Substitutions in an antibody Fv directed at ThiS

The target was the thiamine biosynthesis protein ThiS from Actinomycetota.

Target sequence (residues unprefixed): MEVTVNGASRTLPPATTLADLVSSITEMSRGIAVAVNGAVVPRPGWPDTTLRPGDQVEVLTAAQGG

Starting Fv (heavy chain H: and light chain L:, each numbered sequentially): VH: EVQLVQSGAEVKKPGASVKVSCKASGYTFDNYVIHWVRQAPGQGLEWIGGIGPLNGEAFYRRKFQGRVTMTADTSTSTVYMELSSLRSEDTAVYYCARGDGISPLGFDYWGQGTLVTVSS VL: DVQVTQSPSSLSASVGDRVTITCRSSQSLTKKILFIHLSWYLHKPGKAPQLLIYEASNRASGVPDRFSGSGSGTDFTLTISSLQPEDFATYYCQQRINKTHTFGQGTKVEIK

The two are predicted to dock like this:
């Protein structure tokens, strides 16, 4: 299935979750923000968010908050 | 351009600690992980760990857990690696290297290396 | 424990030769591997390592076309299509496995 991650096209296995995606691209466990098609997905929702063909995913490092 | 400049060579006795600095310039510090890699004489490269500078999250190879501490000072764009309880086998050139925090880009820029010698 | 093994450990070659170096993980990276965290580096004495290839097959900025990478799964290859005098060095592969970076033991390429 084809998705866009940070503006780059990627071919991913079917049923790939956001949790799978994030763990595959970074060692960091904090300071990561994720949006799918412009909508932020909080970390608790990553294991249950399955990517679909054509999804646009943004994965960003976030400024340290309080 | 992108530069990583490390502190100078150190000579230490067994049981001591060493703290090596790595000052970054020429890029957005918050967007990249700084990794530490060493090479002992006659040996290959060995990854020690890394740190995300913005939030200070560090992660270490299990072998070094408990002896290594990595910290970052975002105001000076500087990362530090401290290795404690030094042994002769810790003699090596220590490199800092930039890796992308969220992409598989490899370690694209490296510091010049810092020789740490541990001798009695 | 995952080991990363390069082959050969050393080789002798002449300018103009085609050189092939392999990198193998002792364990498959198979479950849900979405991005290939495999890189190749060139290392000369007294200098920092230099990134050649990232994500198995992409040349880093400024790296000549004679360097190419390929492979998938547990087996990856670096090819130098026509060896140049500046290419005599030690080459390392690097894999990220379970959030741990592991370098191969290195392959020294020497002039024949």
């Amino acid at each position: 299935m084809e998705v866009t991650v940070n503006g780059a096209s990627r071919t991913l296995p079917p049923a790939t979750t956001l949790a799978d995606l994030v763990s595959s691209i970074t060692e960091m466990s904090r300071g990561i923000a994720v949006a799918v098609n412009g909508a932020v997905v909080p970390r608790p929702g990553w294991p249950d968010t399955t990517l679909r063909p054509g999804d646009q995913v943004e994965v960003l490092t976030a400024a340290q908050g309080g | 351009e992108v530069q990583l400049v490390q502190s100078g060579a150190e000579v230490k006795k067994p049981g001591a600690s060493v703290k090596v600095s790595c000052k970054a310039s020429g890029y957005t510090f918050d967007n990249y992980v700084i990794h530490w890699v060493r090479q002992a004489p006659g040996q290959g490269l060995e990854w020690i760990g890394g740190i995300g500078p913005l939030n200070g999250e560090a992660f270490y190879r299990r072998k070094f857990q408990g002896r290594v501490t990595m910290t970052a000072d975002t105001s000076t764009s500087t990362v530090y690696m401290e290795l404690s309880s030094l042994r002769s086998e810790d003699t090596a050139v220590y490199y800092c290297a930039r890796g992308d925090g969220i992409s598989p880009l490899g370690f694209d820029y490296w510091g010049q290396g810092t020789l740490v010698t541990v001798s009695s | 424990d995952v080991q990363v093994t390069q082959s050969p450990s050393s080789l002798s070659a002449s300018v103009g030769d085609r050189v092939t170096i392999t990198c193998r993980s002792s364990q498959s990276l198979t479950k849900k591997i979405l991005f290939i965290h495999l890189s190749w580096y060139l290392h000369k004495p007294g200098k920092a390592p230099q990134l050649l290839i990232y994500e198995a097959s992409n040349r880093a900025s400024g790296v000549p076309d004679r360097f190419s990478g390929s492979g998938s799964g547990t087996d990856f290859t670096l090819t130098i299509s026509s060896l140049q005098p500046e290419d005599f060095a030690t080459y390392y592969c690097q894999q990220r496995i379970n959030k741990t970076h592991t370098f191969g033991q290195g392959t020294k390429v020497e002039i024949k």

All structures and outcomes here were computed, and none was measured by experiment.

1. L:p.His37Gly yielded a binder predicted to grip the target about as firmly as the starting design. Neither Fv could be placed reliably on ThiS, so no contacts were available to interpret the removal of this CDR-L1 imidazole. The starting design remained the reference, meaning the best design so far and the parent of the next variant.

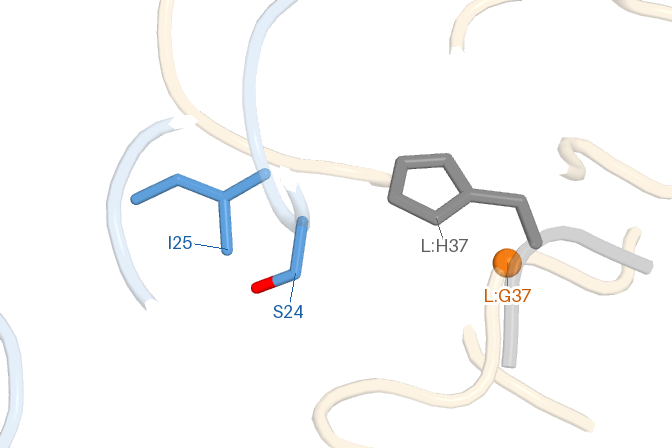
L:p.His37Gly near target Ser24 and Ile25, with the old side chain gray, the new one orange and target residues blue. Dashes in these pictures mark polar contacts in a single prediction; the text follows the consensus of the predictions, so the two can differ.

2. According to the prediction, H:p.Asp30Gly + L:p.Ile33Asn made the binder better at holding the target. A defined binding mode emerged, with H:Gly30 in CDR-H1 grazing Thr61 and L:Asn33 in CDR-L1 grazing Ser24. Such marginal contacts did not explain the gain, and neither substitution could be credited alone. Both entered the reference.

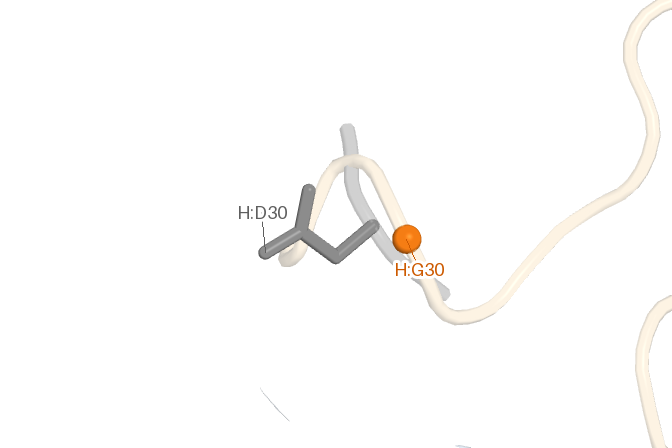
The site of H:p.Asp30Gly, with no target residue near enough to be drawn.

3. H:p.Gly101Arg + L:p.Phe35Trp seemed to diminish predicted affinity. In the reference, the backbone of H:Gly101 in CDR-H3 hydrogen-bonded to Thr26, while L:Phe35 in CDR-L1 lay against Arg10, Leu21, Ser24 and Ile25 and bonded to Ser24 through its backbone. The variant had no reliable placement. Either larger side chain might have crowded the interface, and the pair was dropped.

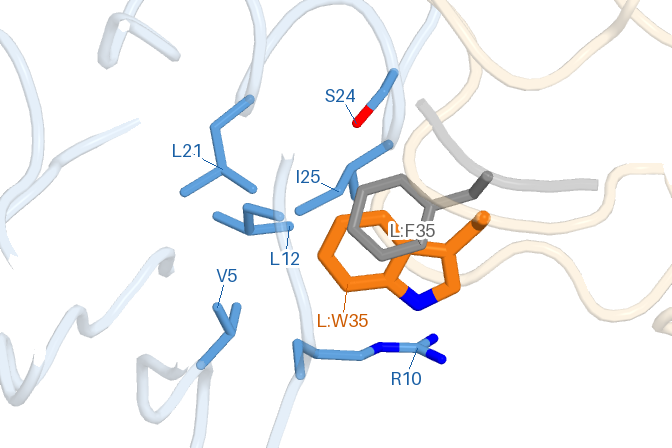
L:p.Phe35Trp among target Val5, Arg10, Leu12, Leu21, Ser24 and Ile25.

4. When L:p.Arg96Met was put into the binder, computed affinity fell steeply. The CDR-L3 arginine had hydrogen-bonded to the backbone of Ser24 and rested against Glu27; with methionine, no dependable complex was obtained. Methionine offered length without hydrogen-bond donors or positive charge, both probably useful beside a backbone carbonyl and a carboxylate. The arginine stayed.

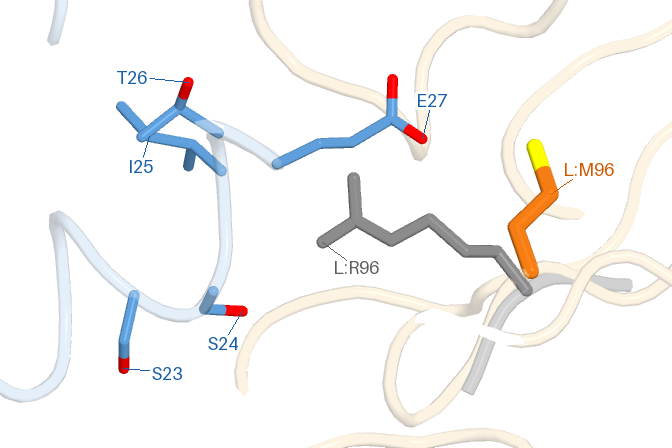
L:p.Arg96Met superimposed on the earlier design's pose, beside target Ser23 through Glu27.

5. Set against the reference, L:p.Lys99Arg roughly matched it in predicted binding. The CDR-L3 lysine had only brushed Glu27 and Ser29, whereas arginine kept the charge and settled against Glu27. Elsewhere, the backbone of L:Phe35 lost its hydrogen bond to Ser24, which may have offset the closer fit. The reference was unchanged.

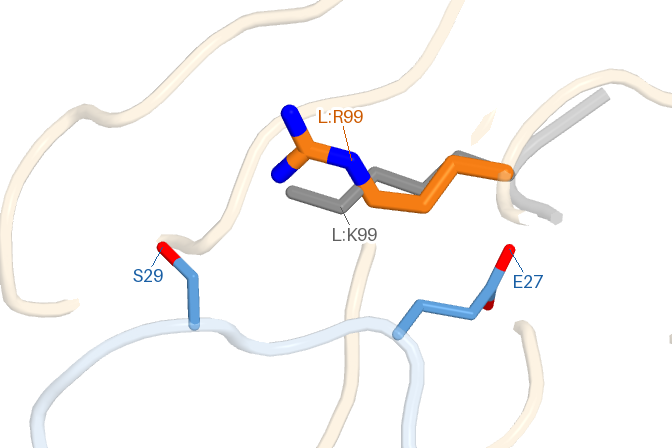
L:p.Lys99Arg with target Glu27 and Ser29.

6. For the L:p.Glu55Tyr variant, modelled binding deteriorated greatly. The CDR-L2 glutamate had formed a salt bridge with Arg10, and the variant could not be positioned with confidence. A bulky, neutral phenol was apparently a poor replacement for a carboxylate facing the target's guanidinium group. The glutamate was retained.

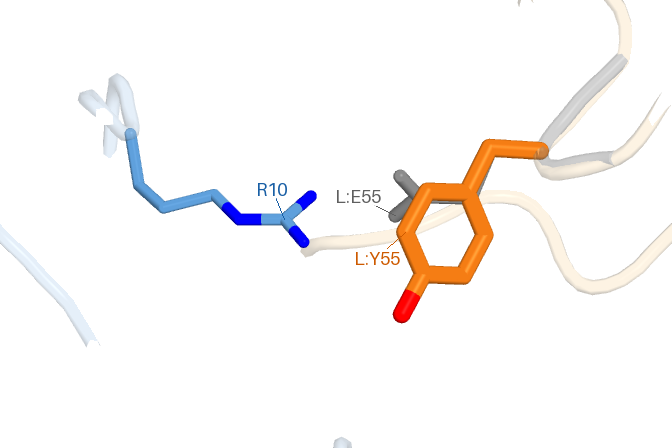
L:p.Glu55Tyr overlaid on the earlier design's pose, with target Arg10.

7. H:p.Gly101Ala + H:p.Ile102Val yielded a binder expected to grip the target more firmly than the reference. In CDR-H3, H:Ala101 preserved the backbone hydrogen bond to Thr26, while the shorter H:Val102 still packed against Val59 and Leu60 and now bonded to Asn6 through its backbone. H:Glu57 in CDR-H2 gained contact with Met28 and Ser29 and a hydrogen bond to the backbone of Arg30, and H:Asp100 no longer lay close to the like-charged Glu27. The loop had plausibly seated itself better, although the contribution of each substitution was unresolved. Both were carried forward.

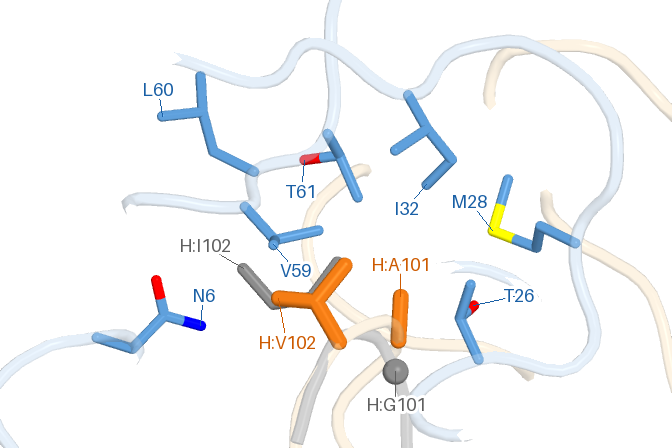
H:p.Gly101Ala + H:p.Ile102Val amid target residues including Asn6, Thr26, Met28, Val59 and Leu60.

8. According to the prediction, H:p.Gly99Arg strengthened the binder's hold on the target. The CDR-H3 glycine had made no persistent contact, but arginine formed a salt bridge with Glu27 and a hydrogen bond to the backbone of Ile25. CDR-L1 contacts changed too: L:Lys32 packed and ion-paired with Asp20, and the L:Leu34 backbone bonded to Arg10. The new charge pairs probably outweighed the loss of L:Leu34 packing against Leu21 and of the backbone bonds from L:Leu34 and L:Phe35 to Ser24. This variant became the reference.

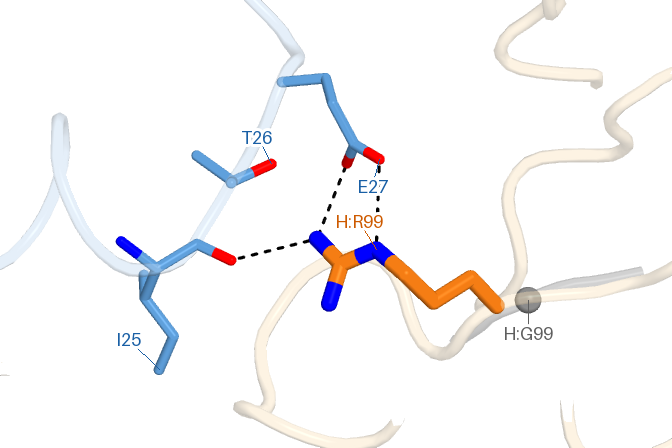
H:p.Gly99Arg beside target Ile25, Thr26 and Glu27.

9. H:p.Gly30Ala + L:p.Leu34Ile seemed to leave predicted affinity essentially intact. The backbone of H:Gly30 had by then been hydrogen-bonding to Thr61, which alanine merely skimmed. L:Ile34 kept the backbone bond to Arg10 and the packing with Thr16, Asp20 and Ser24, but exchanged Leu12 and Pro13 for Leu21. With H:Leu54 also reaching Ala62, gains and losses apparently balanced. Neither substitution was kept.

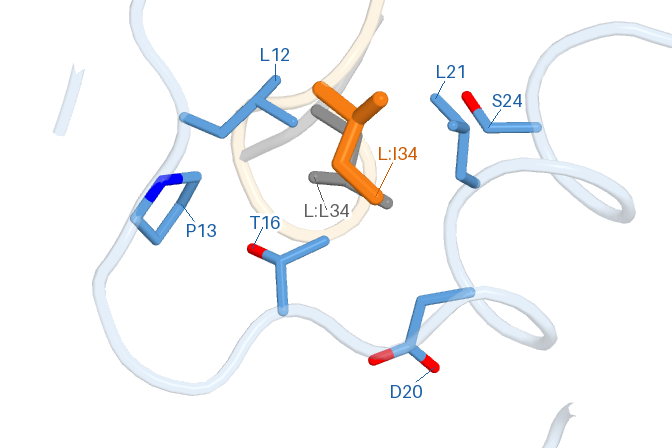
L:p.Leu34Ile among target Leu12, Pro13, Thr16, Asp20, Leu21 and Ser24.

10. When H:p.Ala101Arg + H:p.Ser103Ile was introduced, computed affinity dropped sharply. The H:Ala101 backbone had bonded to Thr26 and H:Ser103 had lightly touched Ile25; with both CDR-H3 side chains enlarged, no credible binding mode remained. As in step 3, H:Arg101 accompanied the loss of a defined complex, which suggested limited room there, though it was not tested alone. The reference stood.

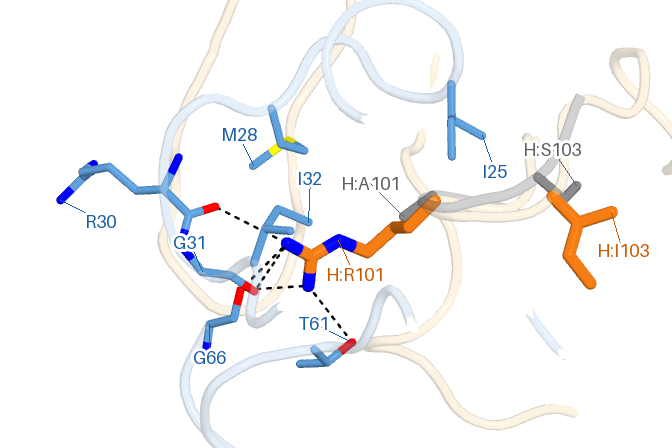
H:p.Ala101Arg + H:p.Ser103Ile with target residues including Ile25, Met28, Arg30, Ile32 and Thr61.

11. Compared with the reference, L:p.Arg96Glu underperformed in predicted binding. Arginine's hydrogen bond to the Ser24 backbone gave way to a carboxylate close to Glu27, making repulsion a likely cause. The backbone bonds from H:Val102 to Asn6 and from L:Leu34 to Arg10 also disappeared, as did L:Phe35 packing against Ser24. New contacts from H:Ser103 and H:Pro104 to Ile25, and from L:Lys99 to the Glu27 backbone, evidently did not compensate. The arginine was kept.

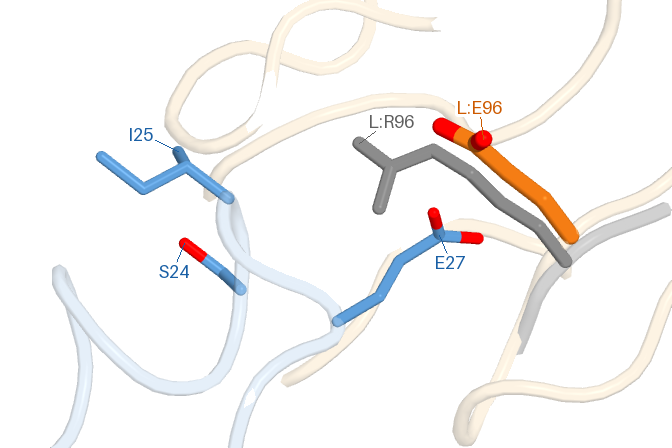
L:p.Arg96Glu near target Ser24, Ile25 and Glu27.

12. For the H:p.Ser103Ile + L:p.His101Tyr variant, binding was predicted to deteriorate. Isoleucine only grazed Asn6 and Ile25, much as serine had grazed Ile25. In CDR-L3, tyrosine maintained histidine's hydrogen bond to Glu27 and added packing there. L:Arg96 gained a salt bridge to Glu27, but H:His35 lost its hydrogen bond to that residue, H:Gly30 its bond to Thr61, and L:Lys32 its packing with Asp20. The larger ring may have disturbed the network around Glu27, although the isoleucine could equally have been responsible. Both were set aside.

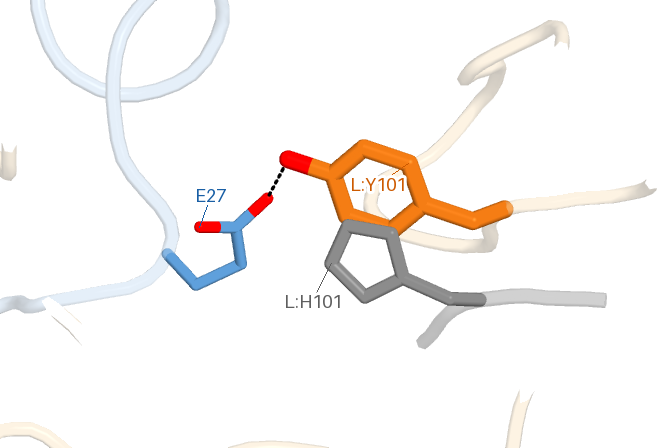
L:p.His101Tyr beside target Glu27.

13. L:p.Phe35Trp yielded a binder modelled as gripping the target about as firmly as the reference. The indole kept phenylalanine's packing partners and reached Val5, and the backbones of L:Trp35 and L:Leu34 bonded to Ser24. Against these gains, H:Gly30 lost its bond to Thr61, and packing was lost between L:Lys32 and Asp20 and between L:Leu34 and Thr16. This tolerance pointed toward H:Arg101 as the liability in step 3, albeit in a different background. Phenylalanine remained in the reference.

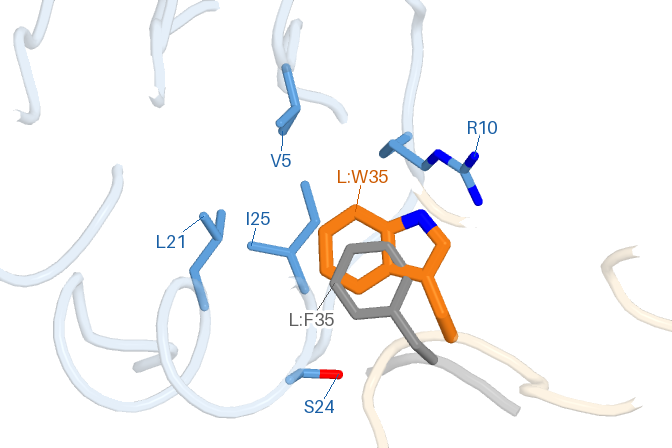
L:p.Phe35Trp with target Val5, Arg10, Leu21, Ser24 and Ile25.

14. According to the prediction, H:p.Val33Ile made the binder better at holding the target. The CDR-H1 valine had rested against Met28, and isoleucine, a carbon larger, covered Glu27 as well. L:Arg96 also packed against Glu27 and L:Lys99 hydrogen-bonded to Ser29, while L:Lys32 lost packing with Asp20 and L:His37 lost packing and a hydrogen bond with Ser24. A closer fit along Glu27 to Ser29 was the likely benefit. The substitution joined the reference.

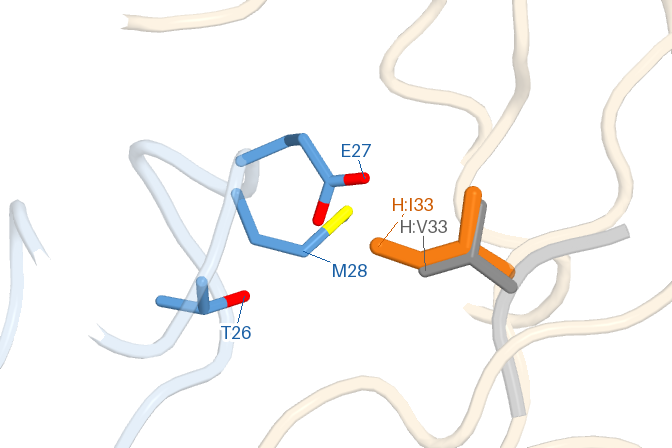
H:p.Val33Ile next to target Thr26, Glu27 and Met28.

15. L:p.Lys32Val seemed to leave computed affinity much as it was. The CDR-L1 lysine's salt bridge with Asp20 vanished, and valine made no lasting contact. Meanwhile, L:Arg96 gained hydrogen bonds to the backbones of Ser23 and Thr26 and packed against the latter. Either these compensated or the salt bridge had contributed little. The reference kept its lysine.

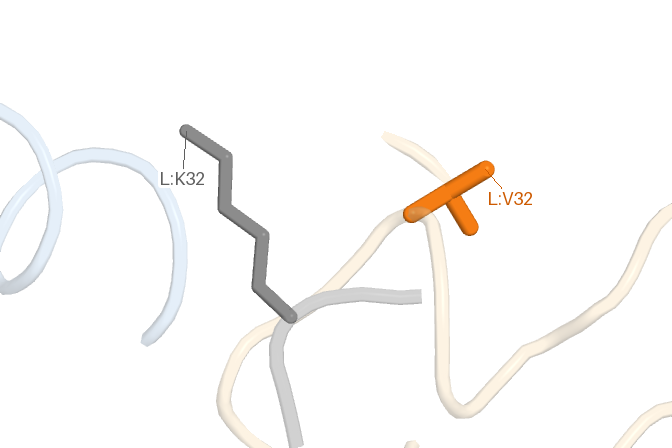
L:p.Lys32Val, with the old binder superimposed on the new pose and no target residue near enough to be drawn.

16. When H:p.Asn55His + H:p.Ser103Gly was put into the binder, predicted affinity held roughly steady. In CDR-H2, asparagine's hydrogen bond to the Arg30 backbone was exchanged for histidine packing against Arg30, while H:Gly103, like serine, scarcely met Ile25. L:Arg96 gained a bond to the Ile25 backbone, and the bonds from H:Val102 to Asn6 and from L:Lys99 to Ser29 were lost. The exchanges appeared to cancel, and the pair was not adopted.

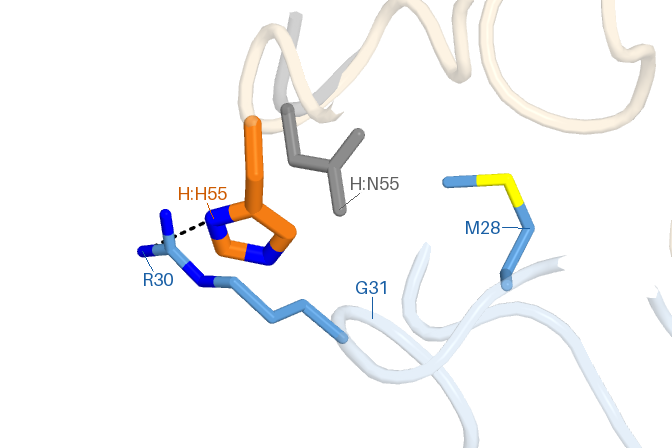
H:p.Asn55His near target Met28, Arg30 and Gly31.

The best design overall was that of step 14, carrying H:p.Asp30Gly + H:p.Val33Ile + H:p.Gly99Arg + H:p.Gly101Ala + H:p.Ile102Val + L:p.Ile33Asn. Its predicted binding ranked far above that of the starting Fv, and its interface was modelled with confidence.

Final sequence: VH: EVQLVQSGAEVKKPGASVKVSCKASGYTFGNYIIHWVRQAPGQGLEWIGGIGPLNGEAFYRRKFQGRVTMTADTSTSTVYMELSSLRSEDTAVYYCARRDAVSPLGFDYWGQGTLVTVSS VL: DVQVTQSPSSLSASVGDRVTITCRSSQSLTKKNLFIHLSWYLHKPGKAPQLLIYEASNRASGVPDRFSGSGSGTDFTLTISSLQPEDFATYYCQQRINKTHTFGQGTKVEIK

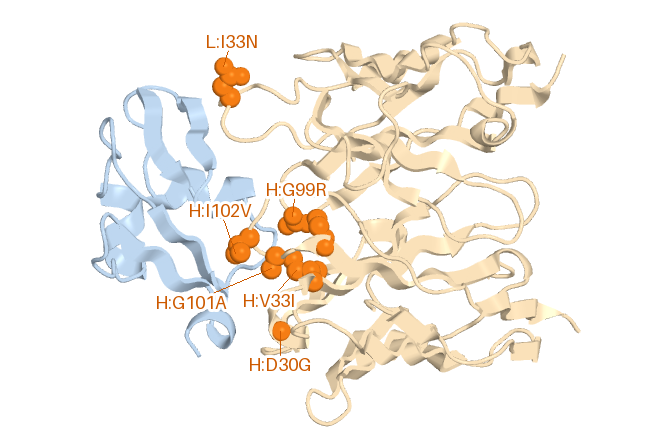
The whole final complex, with the target pale blue, the binder pale orange and side chains differing from the start shown as orange spheres.

Taken together, the predictions favored a binder that surrounded target Glu27 with positive charge and hydrogen-bond donors. H:Arg99 supplied the salt bridge, H:His35 and L:His101 the hydrogen bonds, and L:Arg96 lay alongside while bonding to the Ser24 backbone. They also favored a carboxylate at L:Glu55, opposite Arg10, whereas the charge pair between L:Lys32 and Asp20 was dispensable. H:Asn55 and H:Glu57 added polar contacts along Ser29 and Arg30.

For packing, the preferred design had isoleucine at H:33 against Glu27 and Met28, an aliphatic residue at L:34, and an aromatic ring at L:35 against Leu21 and Ile25, where phenylalanine and tryptophan served about equally. Compact side chains suited H:101 to H:103, where the loop backbone bonded to Thr26 and Asn6 and H:Val102 met Val59 and Leu60. The predictions disfavored methionine or glutamate at L:96 and tyrosine at L:55. On the weaker evidence of paired substitutions, they also argued against arginine at H:101, isoleucine at H:103 and tyrosine at L:101.